Q: The target is an IclR family transcriptional regulator domain-containing protein from Gammaproteobacteria.

Target sequence: LAGTPLAKVAQTALDNLGKALGESCSAATLDGDNVLYIARAAVNNLLSIDLGRGSRLPAWATSMGRVLLSALPEEQLVVTLSRATLIRYTPHTLCDLSGLRAEIARVRMQGYALADRQIEVGLCSLAVPVLSRHGQVVAALNVGVP

Starting binder: SMTNDQTFQALAKKAKKSPDLKAALAFLRRLLEIRKAQRQFQRELAKIESGLGDGYEPSEEEIQEDEDLARNFGELEALEAQ

The two are predicted to dock like this:
């Protein structure tokens, strides 16, 4: 997965983005209830979490995960969120079902997600979907926000 | 899309009224750059999906969004310089 053509293509875009902004950025796909990181350009990684290709984080708690979940049919989204173990990782974590459904609906409408200190107090990021030529969301990418 | 344009218009308007234009500009710059990366990624992905190399073409709406984003960013920079 990390060595697939998708990961290689993502890496070039991430390198350019990270250079332009001086911020770490990543790409991920949805794998079950998690985001699976397929590429990362780390610029200044002061986080306690060691993120890189192959890293897995809960989709409901991450900017890229919320983007990917927003592309699911509503029935599938509800099933996915209902089975998630909602943990308050920080005082800022959005971890109730109704609040998460509202947030993901907003992400769907606005076309991006901003996740502020959801997993770790030092992790704030902006994510957008990546669409196939057929209009299907197949990945997400993000960039850090100081 | 129309949702993305509406969100950017709302953010730009708020930023022009905000005493902290630097924070608003930083966010808009991130949005501009991540959309460039998004388009680059999507362009290369479409080449792989098609096997022919040139399968992705932005819609008229996507082109207009990019132009609007660039214009709004320039307007905000002009306000900050005052």
């Amino acid at each position: 997965l990390a060595g697939t053509p998708l990961a290689k293509v993502a890496q070039t875009a991430l390198d350019n983005l990270g250079k332009a902004l001086g911020e770490s950025c990543s790409a991920a796909t949805l794998d079950g209830d998690n985001v699976l990181y397929i590429a990362r350009a780390a610029v200044n990684n002061l986080l306690s979490i060691d993120l890189g290709r192959g890293s897995r984080l809960p989709a409901w708690a991450t900017s890229m995960g919320r983007v990917l979940l927003s592309a699911l049919p509503e029935e599938q989204l509800v099933v996915t969120l209902s089975r998630a173990t909602l943990i308050r990782y920080t005082p800022h974590t959005l971890c109730d079902l109704s609040g998460l459904r509202a947030e993901i609906a907003r992400v769907r409408m606005q076309g991006y997600a901003l996740a502020d200190r959801q997993i770790e107090v030092g992790l704030c990021s902006l994510a957008v979907p990546v669409l196939s030529r057929h209009g299907q969301v197949v990945a997400a990418l993000n960039v850090g926000v100081p | 899309s129309m949702t993305n344009d509406q969100t950017f218009q709302a953010l730009a308007k708020k930023a022009k009224k905000s005493p902290d234009l630097k924070a608003a500009l930083a966010f808009l710059r991130r949005l501009l750059e991540i959309r460039k990366a998004q388009r680059q990624f999507q362009r290369e992905l479409a080449k792989i999906e098609s096997g022919l190399g040139d399968g992705y073409e932005p819609s008229e709406e996507e082109i207009q969004e990019d132009e609007d984003l660039a214009r709004n960013f320039g307007e905000l920079e002009a306000l900050e310089a005052q």

A: All structures and outcomes here are computed predictions rather than measurements.

Q: The first step puts E33S and E49L into the binder. What happens?

A: The pair ranks far worse, so the starting design stays. S33 keeps the target's L21 but loses A20, while L49 gives up packing against target S132 and R133 and a hydrogen bond to the R133 backbone. Either edit could be responsible.

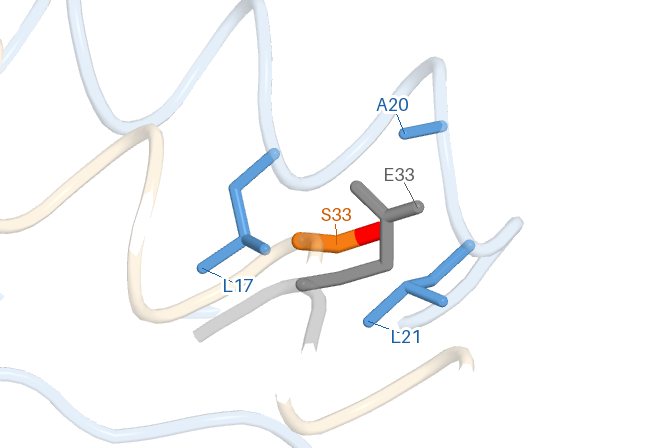
Binder edit E33S is shown with the old side chain gray, the new one orange, and target L17, A20 and L21 blue. Throughout, dashed lines are the polar contacts of just the one model drawn; the discussion ignores those that don't recur across predictions.

Q: What about L31W, in the binder's second helix?

A: It ranks better and is kept. Leucine only grazes target L126, whereas tryptophan lies against target Y112, plausibly a good match of aromatic rings. Binder M2 also gains a backbone hydrogen bond with target M109.

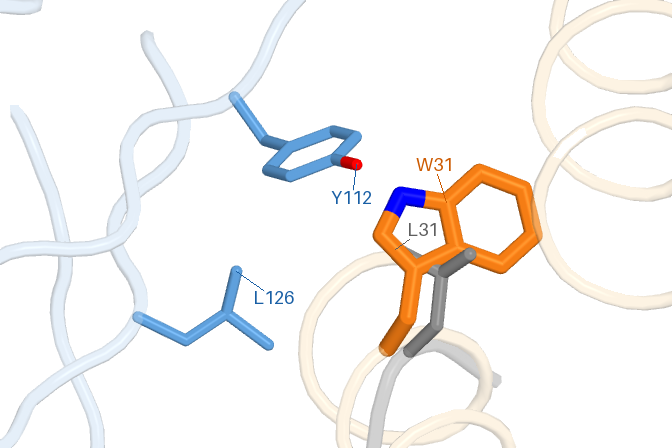
L31W is shown beside target Y112 and L126.

Q: And adding M2F and E33F?

A: The predicted effect is strongly positive, making this the best design so far. F2, in the binder's opening loop, keeps the bond to target M109. F33 covers target A20 as well as L21, a nonpolar patch that probably suits a ring better than a charge. This step cannot divide the credit.

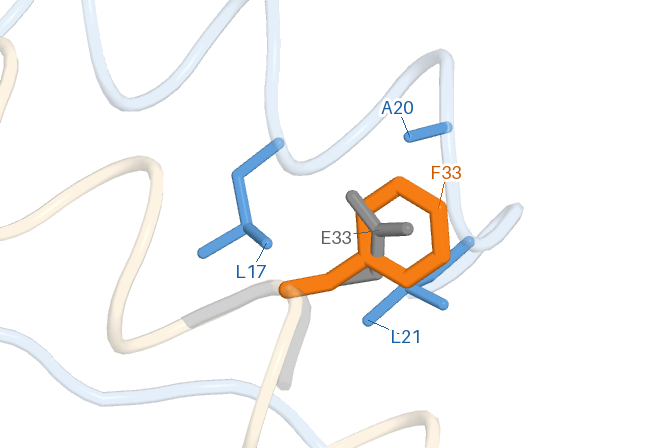
E33F is shown with target L17, A20 and L21.

Q: How do F33E and Q40L fare?

A: They rank far worse and are dropped. E33 loses target A20, and L40 stays against target A13 but cannot make glutamine's hydrogen bond to N16.

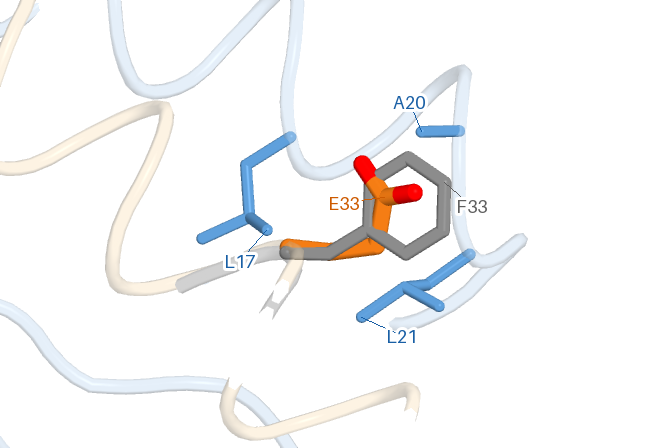
F33E appears with target L17, A20 and L21.

Q: What does R30H with W31L do?

A: The ranking barely moves, and neither is kept. H30 still touches target L21 and V145 but loses arginine's salt bridge to E23 and hydrogen bond to the G144 backbone. L31 here reaches both target Y112 and L126, which may explain why tryptophan is not missed.

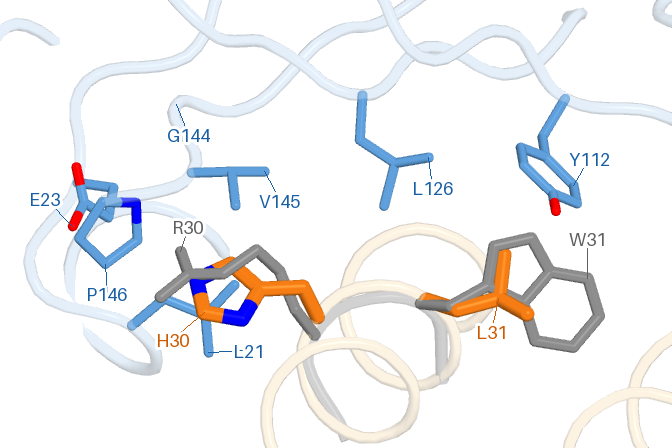
R30H and W31L are shown with target L21, E23, Y112 and L126.

Q: Suppose R30H comes with Q40L instead?

A: The predicted effect is about neutral, so nothing is adopted. Both positions lose their polar bonds but retain packing, with L40 against target T12 and A13. That points toward F33E as the costly edit in the earlier pairing with Q40L.

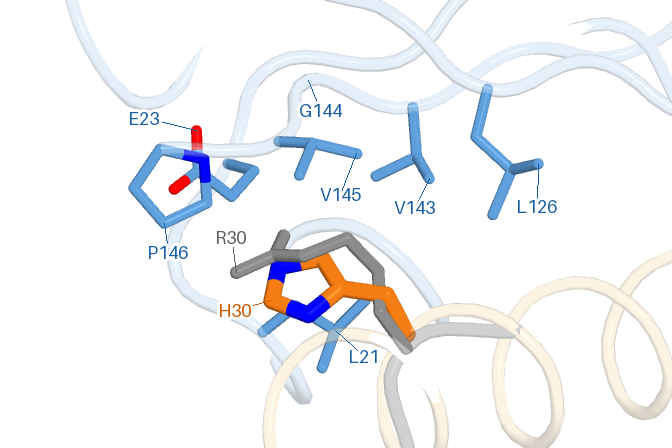
R30H appears among target L21, E23, V145 and P146.

Q: What comes of W31M and E49R?

A: They are predicted to destabilize the complex greatly. M31 preserves contact with target Y112 and L126, but R49 finds no lasting partner, perhaps repelled by target R133. Binder F2 also separates from target M109. Neither edit is isolated, and both are dropped.

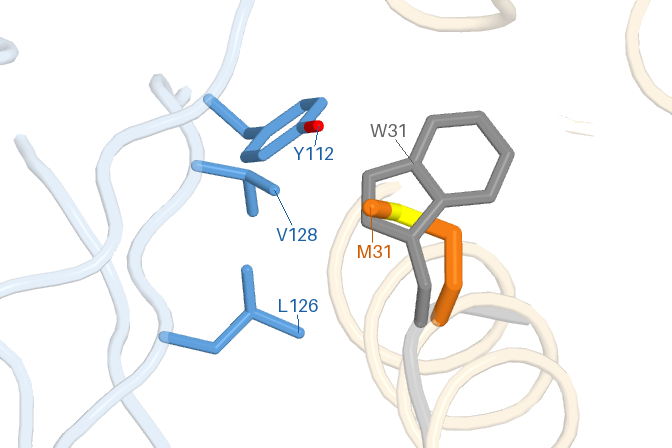
W31M is shown with target Y112, L126 and V128.

Q: And R30H together with F33E?

A: This ranks far worse than the best design so far. H30 again loses the salt bridge, and E33 loses target A20. Since the other pairings with R30H are neutral, removing the ring at 33 is the likely cause.

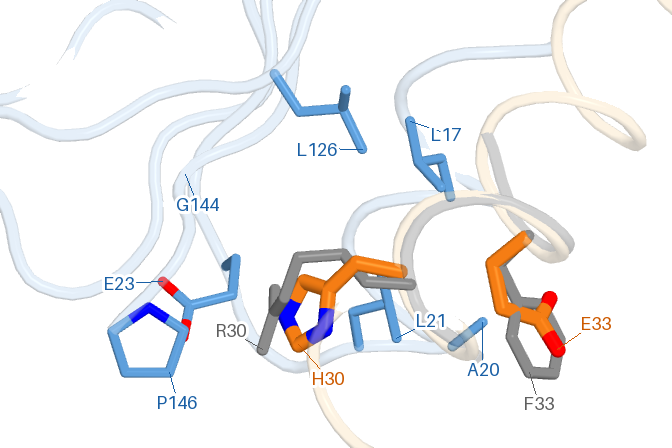
R30H and F33E appear with target A20, L21, E23 and P146.

Q: Further along the second helix, what about Q38W and L45M?

A: The pair is computed to be highly unfavorable. W38 keeps a hydrogen bond to the target's P129 backbone but shifts from V128 to V130, while M45 stays on target L6. Binder F2 moves from target M109 to V128 and P129, so the added bulk may rearrange its surroundings.

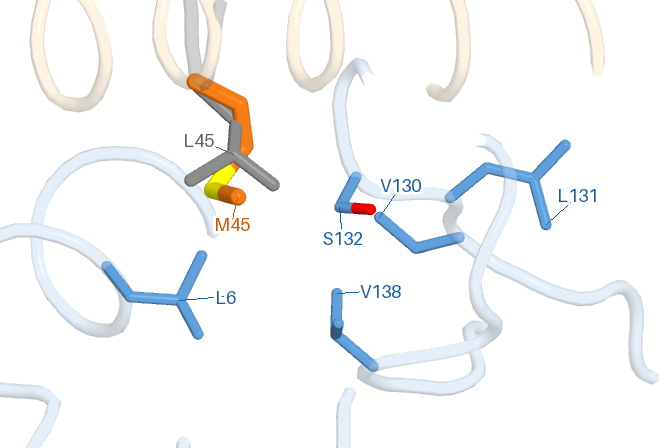
L45M is shown with target L6, V130 and V138.

Q: How does Y56I, in a binder loop, compare?

A: It ranks far worse. Tyrosine only brushes target R133, and isoleucine has no persistent contact. Binder F2 loses its hold on target M109, but the local contacts do not explain so large an effect.

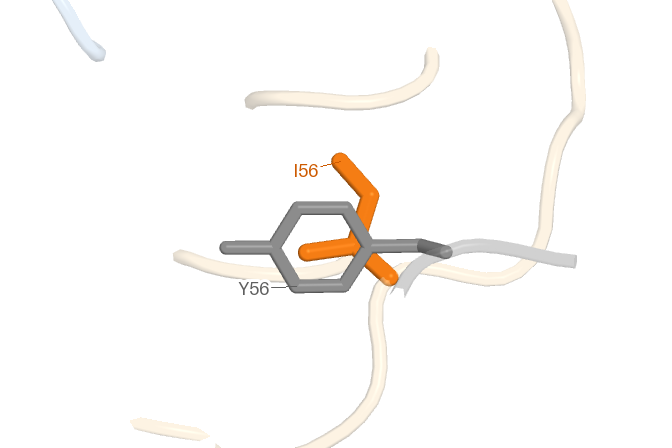
Y56I is shown with the old binder overlaid on the new pose and no target residue close enough to draw.

Q: What does R30H do alone?

A: It ranks about the same, so R30 stays. Histidine keeps the packing against target L21, V145 and P146, suggesting that the bonds to E23 and G144 are dispensable.

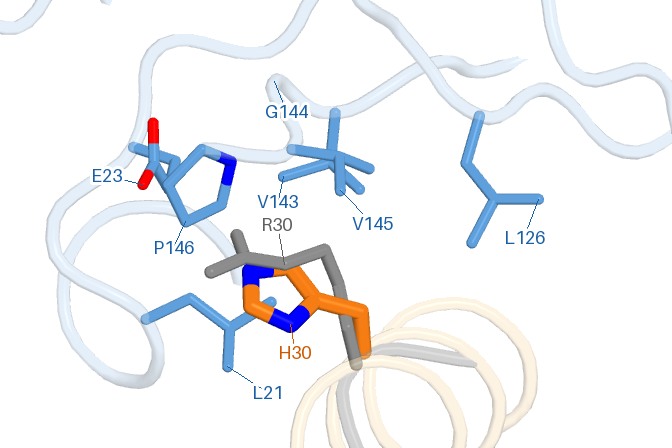
R30H is shown with target L21, E23, G144, V145 and P146.

Q: And R30D with Y56F?

A: The predicted effect is negative. D30 loses packing and puts an acid near target E23, which may repel it. F56 brushes target R133 as tyrosine does, but its missing hydroxyl could also matter.

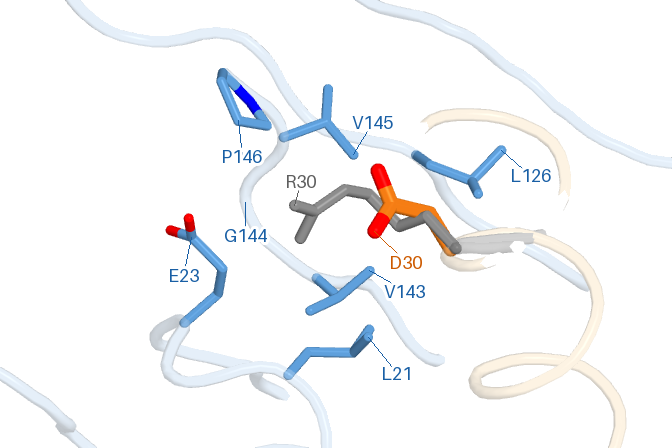
R30D appears with target L21, E23 and V145.

Q: What happens with I34Y and Q42M?

A: They rank far worse, and the binder can no longer be placed reliably. Beforehand, I34 nestles among target L17, L126, V128, L141 and V143, and Q42 bonds to the target's L131 backbone. Tyrosine may overfill that pocket, and methionine cannot bond as glutamine does, but both explanations are tentative.

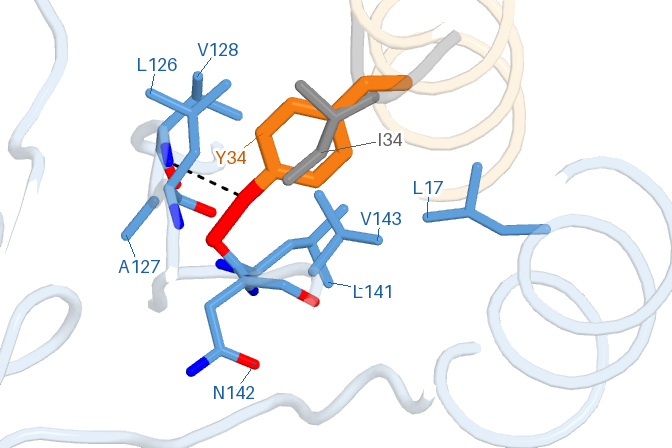
I34Y is shown among target L17, L126, V128, L141 and V143.

Q: How about Q42E?

A: The ranking is essentially unchanged, and Q42 stays. Glutamate has a similar shape and preserves both the packing against target V130 and L131 and the backbone hydrogen bond.

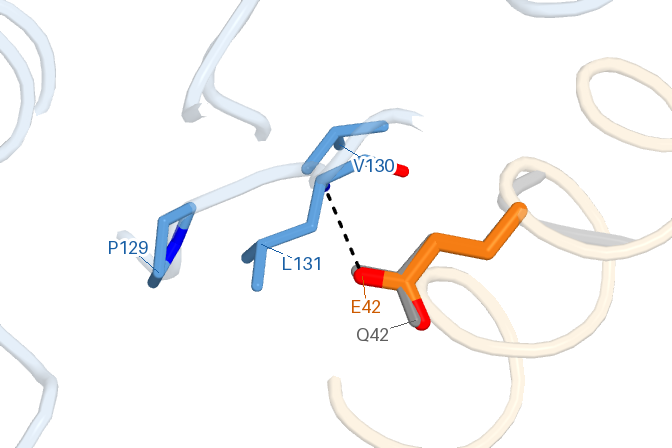
Q42E appears beside target P129, V130 and L131.

Q: And K36A?

A: It is computed to be about neutral and is not kept. Neither side chain at this second-helix position makes lasting contact with the target.

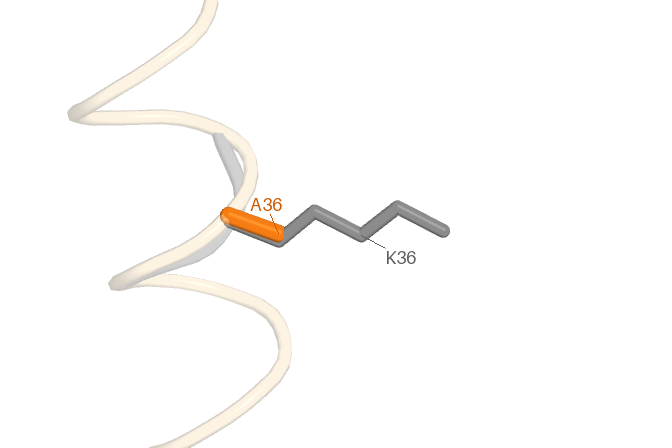
K36A is shown with no target residue close enough to draw.

Q: What is the result of Q38F and E49L?

A: They are predicted to destabilize the complex substantially, and the binder sits differently. F38 meets target Y112, L126 and V128 but loses the bond to P129. L49 touches target R133 without bonding to its backbone. The new nonpolar contact apparently does not make up for the losses.

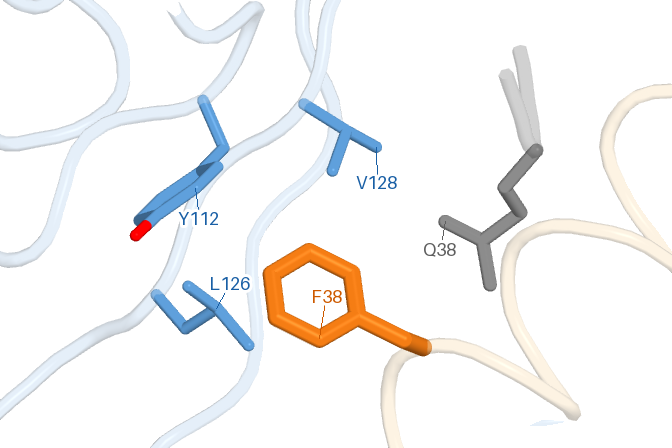
Q38F is shown with target Y112, L126 and V128, the old binder overlaid on the new pose.

Q: What if E49L comes with Q42Y?

A: That ranks worse. L49 loses its contacts, and Y42 trades the bond to target L131 for packing that extends to S132 and R133. Tyrosine may partly cover the surface that E49 leaves, though this step cannot establish that.

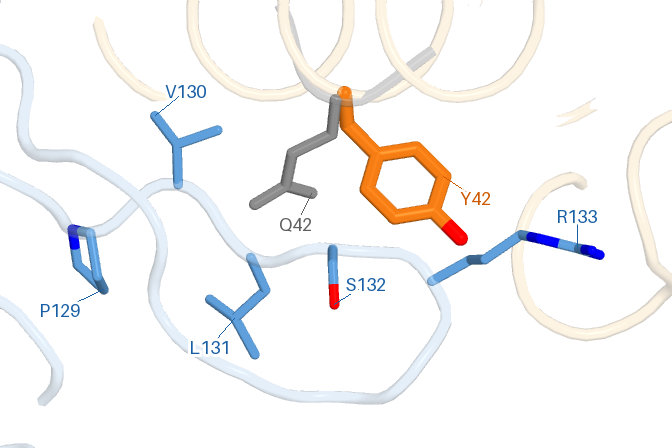
Q42Y appears with target L131, S132 and R133.

Q: How does F2M fare on its own?

A: It is computed to be strongly unfavorable, which isolates a benefit of phenylalanine. M2 keeps the backbone bond with target M109 and even adds Q110, so its own contacts do not explain the drop. Indirect losses may contribute: binder S1, R30 and W31 lose target M109, V143 and L126, respectively.

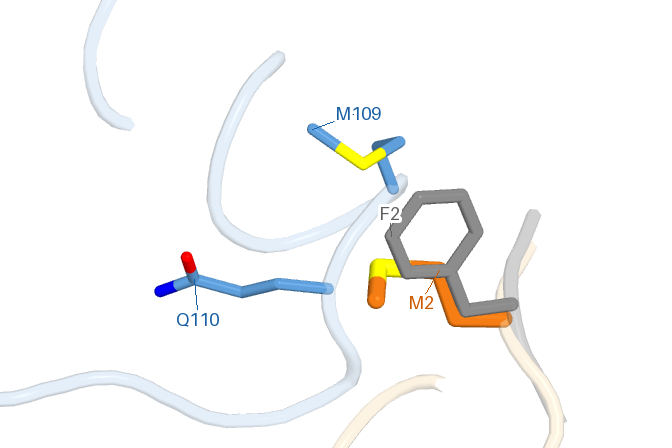
F2M is shown beside target M109 and Q110.

Q: Which design is best overall?

A: The one carrying M2F, L31W and E33F, which ranks far better than the start and has a confidently predicted interface.

Final binder: SFTNDQTFQALAKKAKKSPDLKAALAFLRRWLFIRKAQRQFQRELAKIESGLGDGYEPSEEEIQEDEDLARNFGELEALEAQ

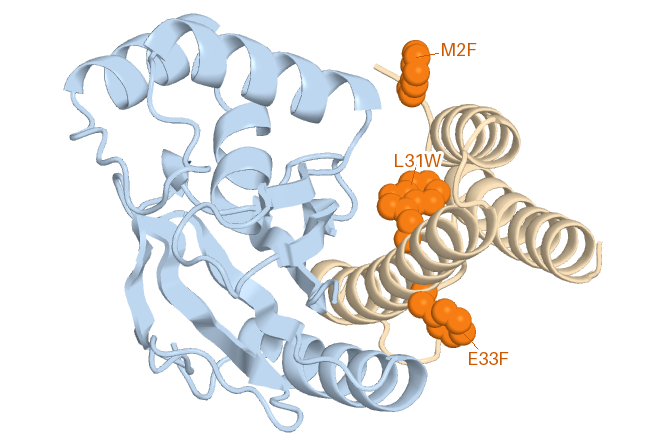
The whole final complex shows the target in pale blue, the binder in pale orange, and the side chains from M2F, L31W and E33F as orange spheres.

Q: What does this target want from a binder?

A: The predictions favor a helix with a nonpolar contact face. Binder I34 fills the pocket around target L17, L126 and V128, while binder F41, never edited, lies against target L6, V9 and V130. Phenylalanine is favored at binder position 2, against target M109, and probably at 33, over target A20 and L21. Tryptophan at 31 helps initially, beside target Y112, though leucine later does as well alongside H30.

The predictions also favor keeping binder Q38, Q42 and E49, which bond to the target backbone at P129, L131 and R133. Every step that puts a nonpolar or aromatic residue there ranks worse or far worse, although each involves paired edits. Glutamate is tolerated at 42, histidine at 30 and alanine at 36.

They argue against methionine at 2 and isoleucine in place of Y56. With less certainty, they also disfavor acids at 30 or 33, tyrosine at 34 and arginine at 49.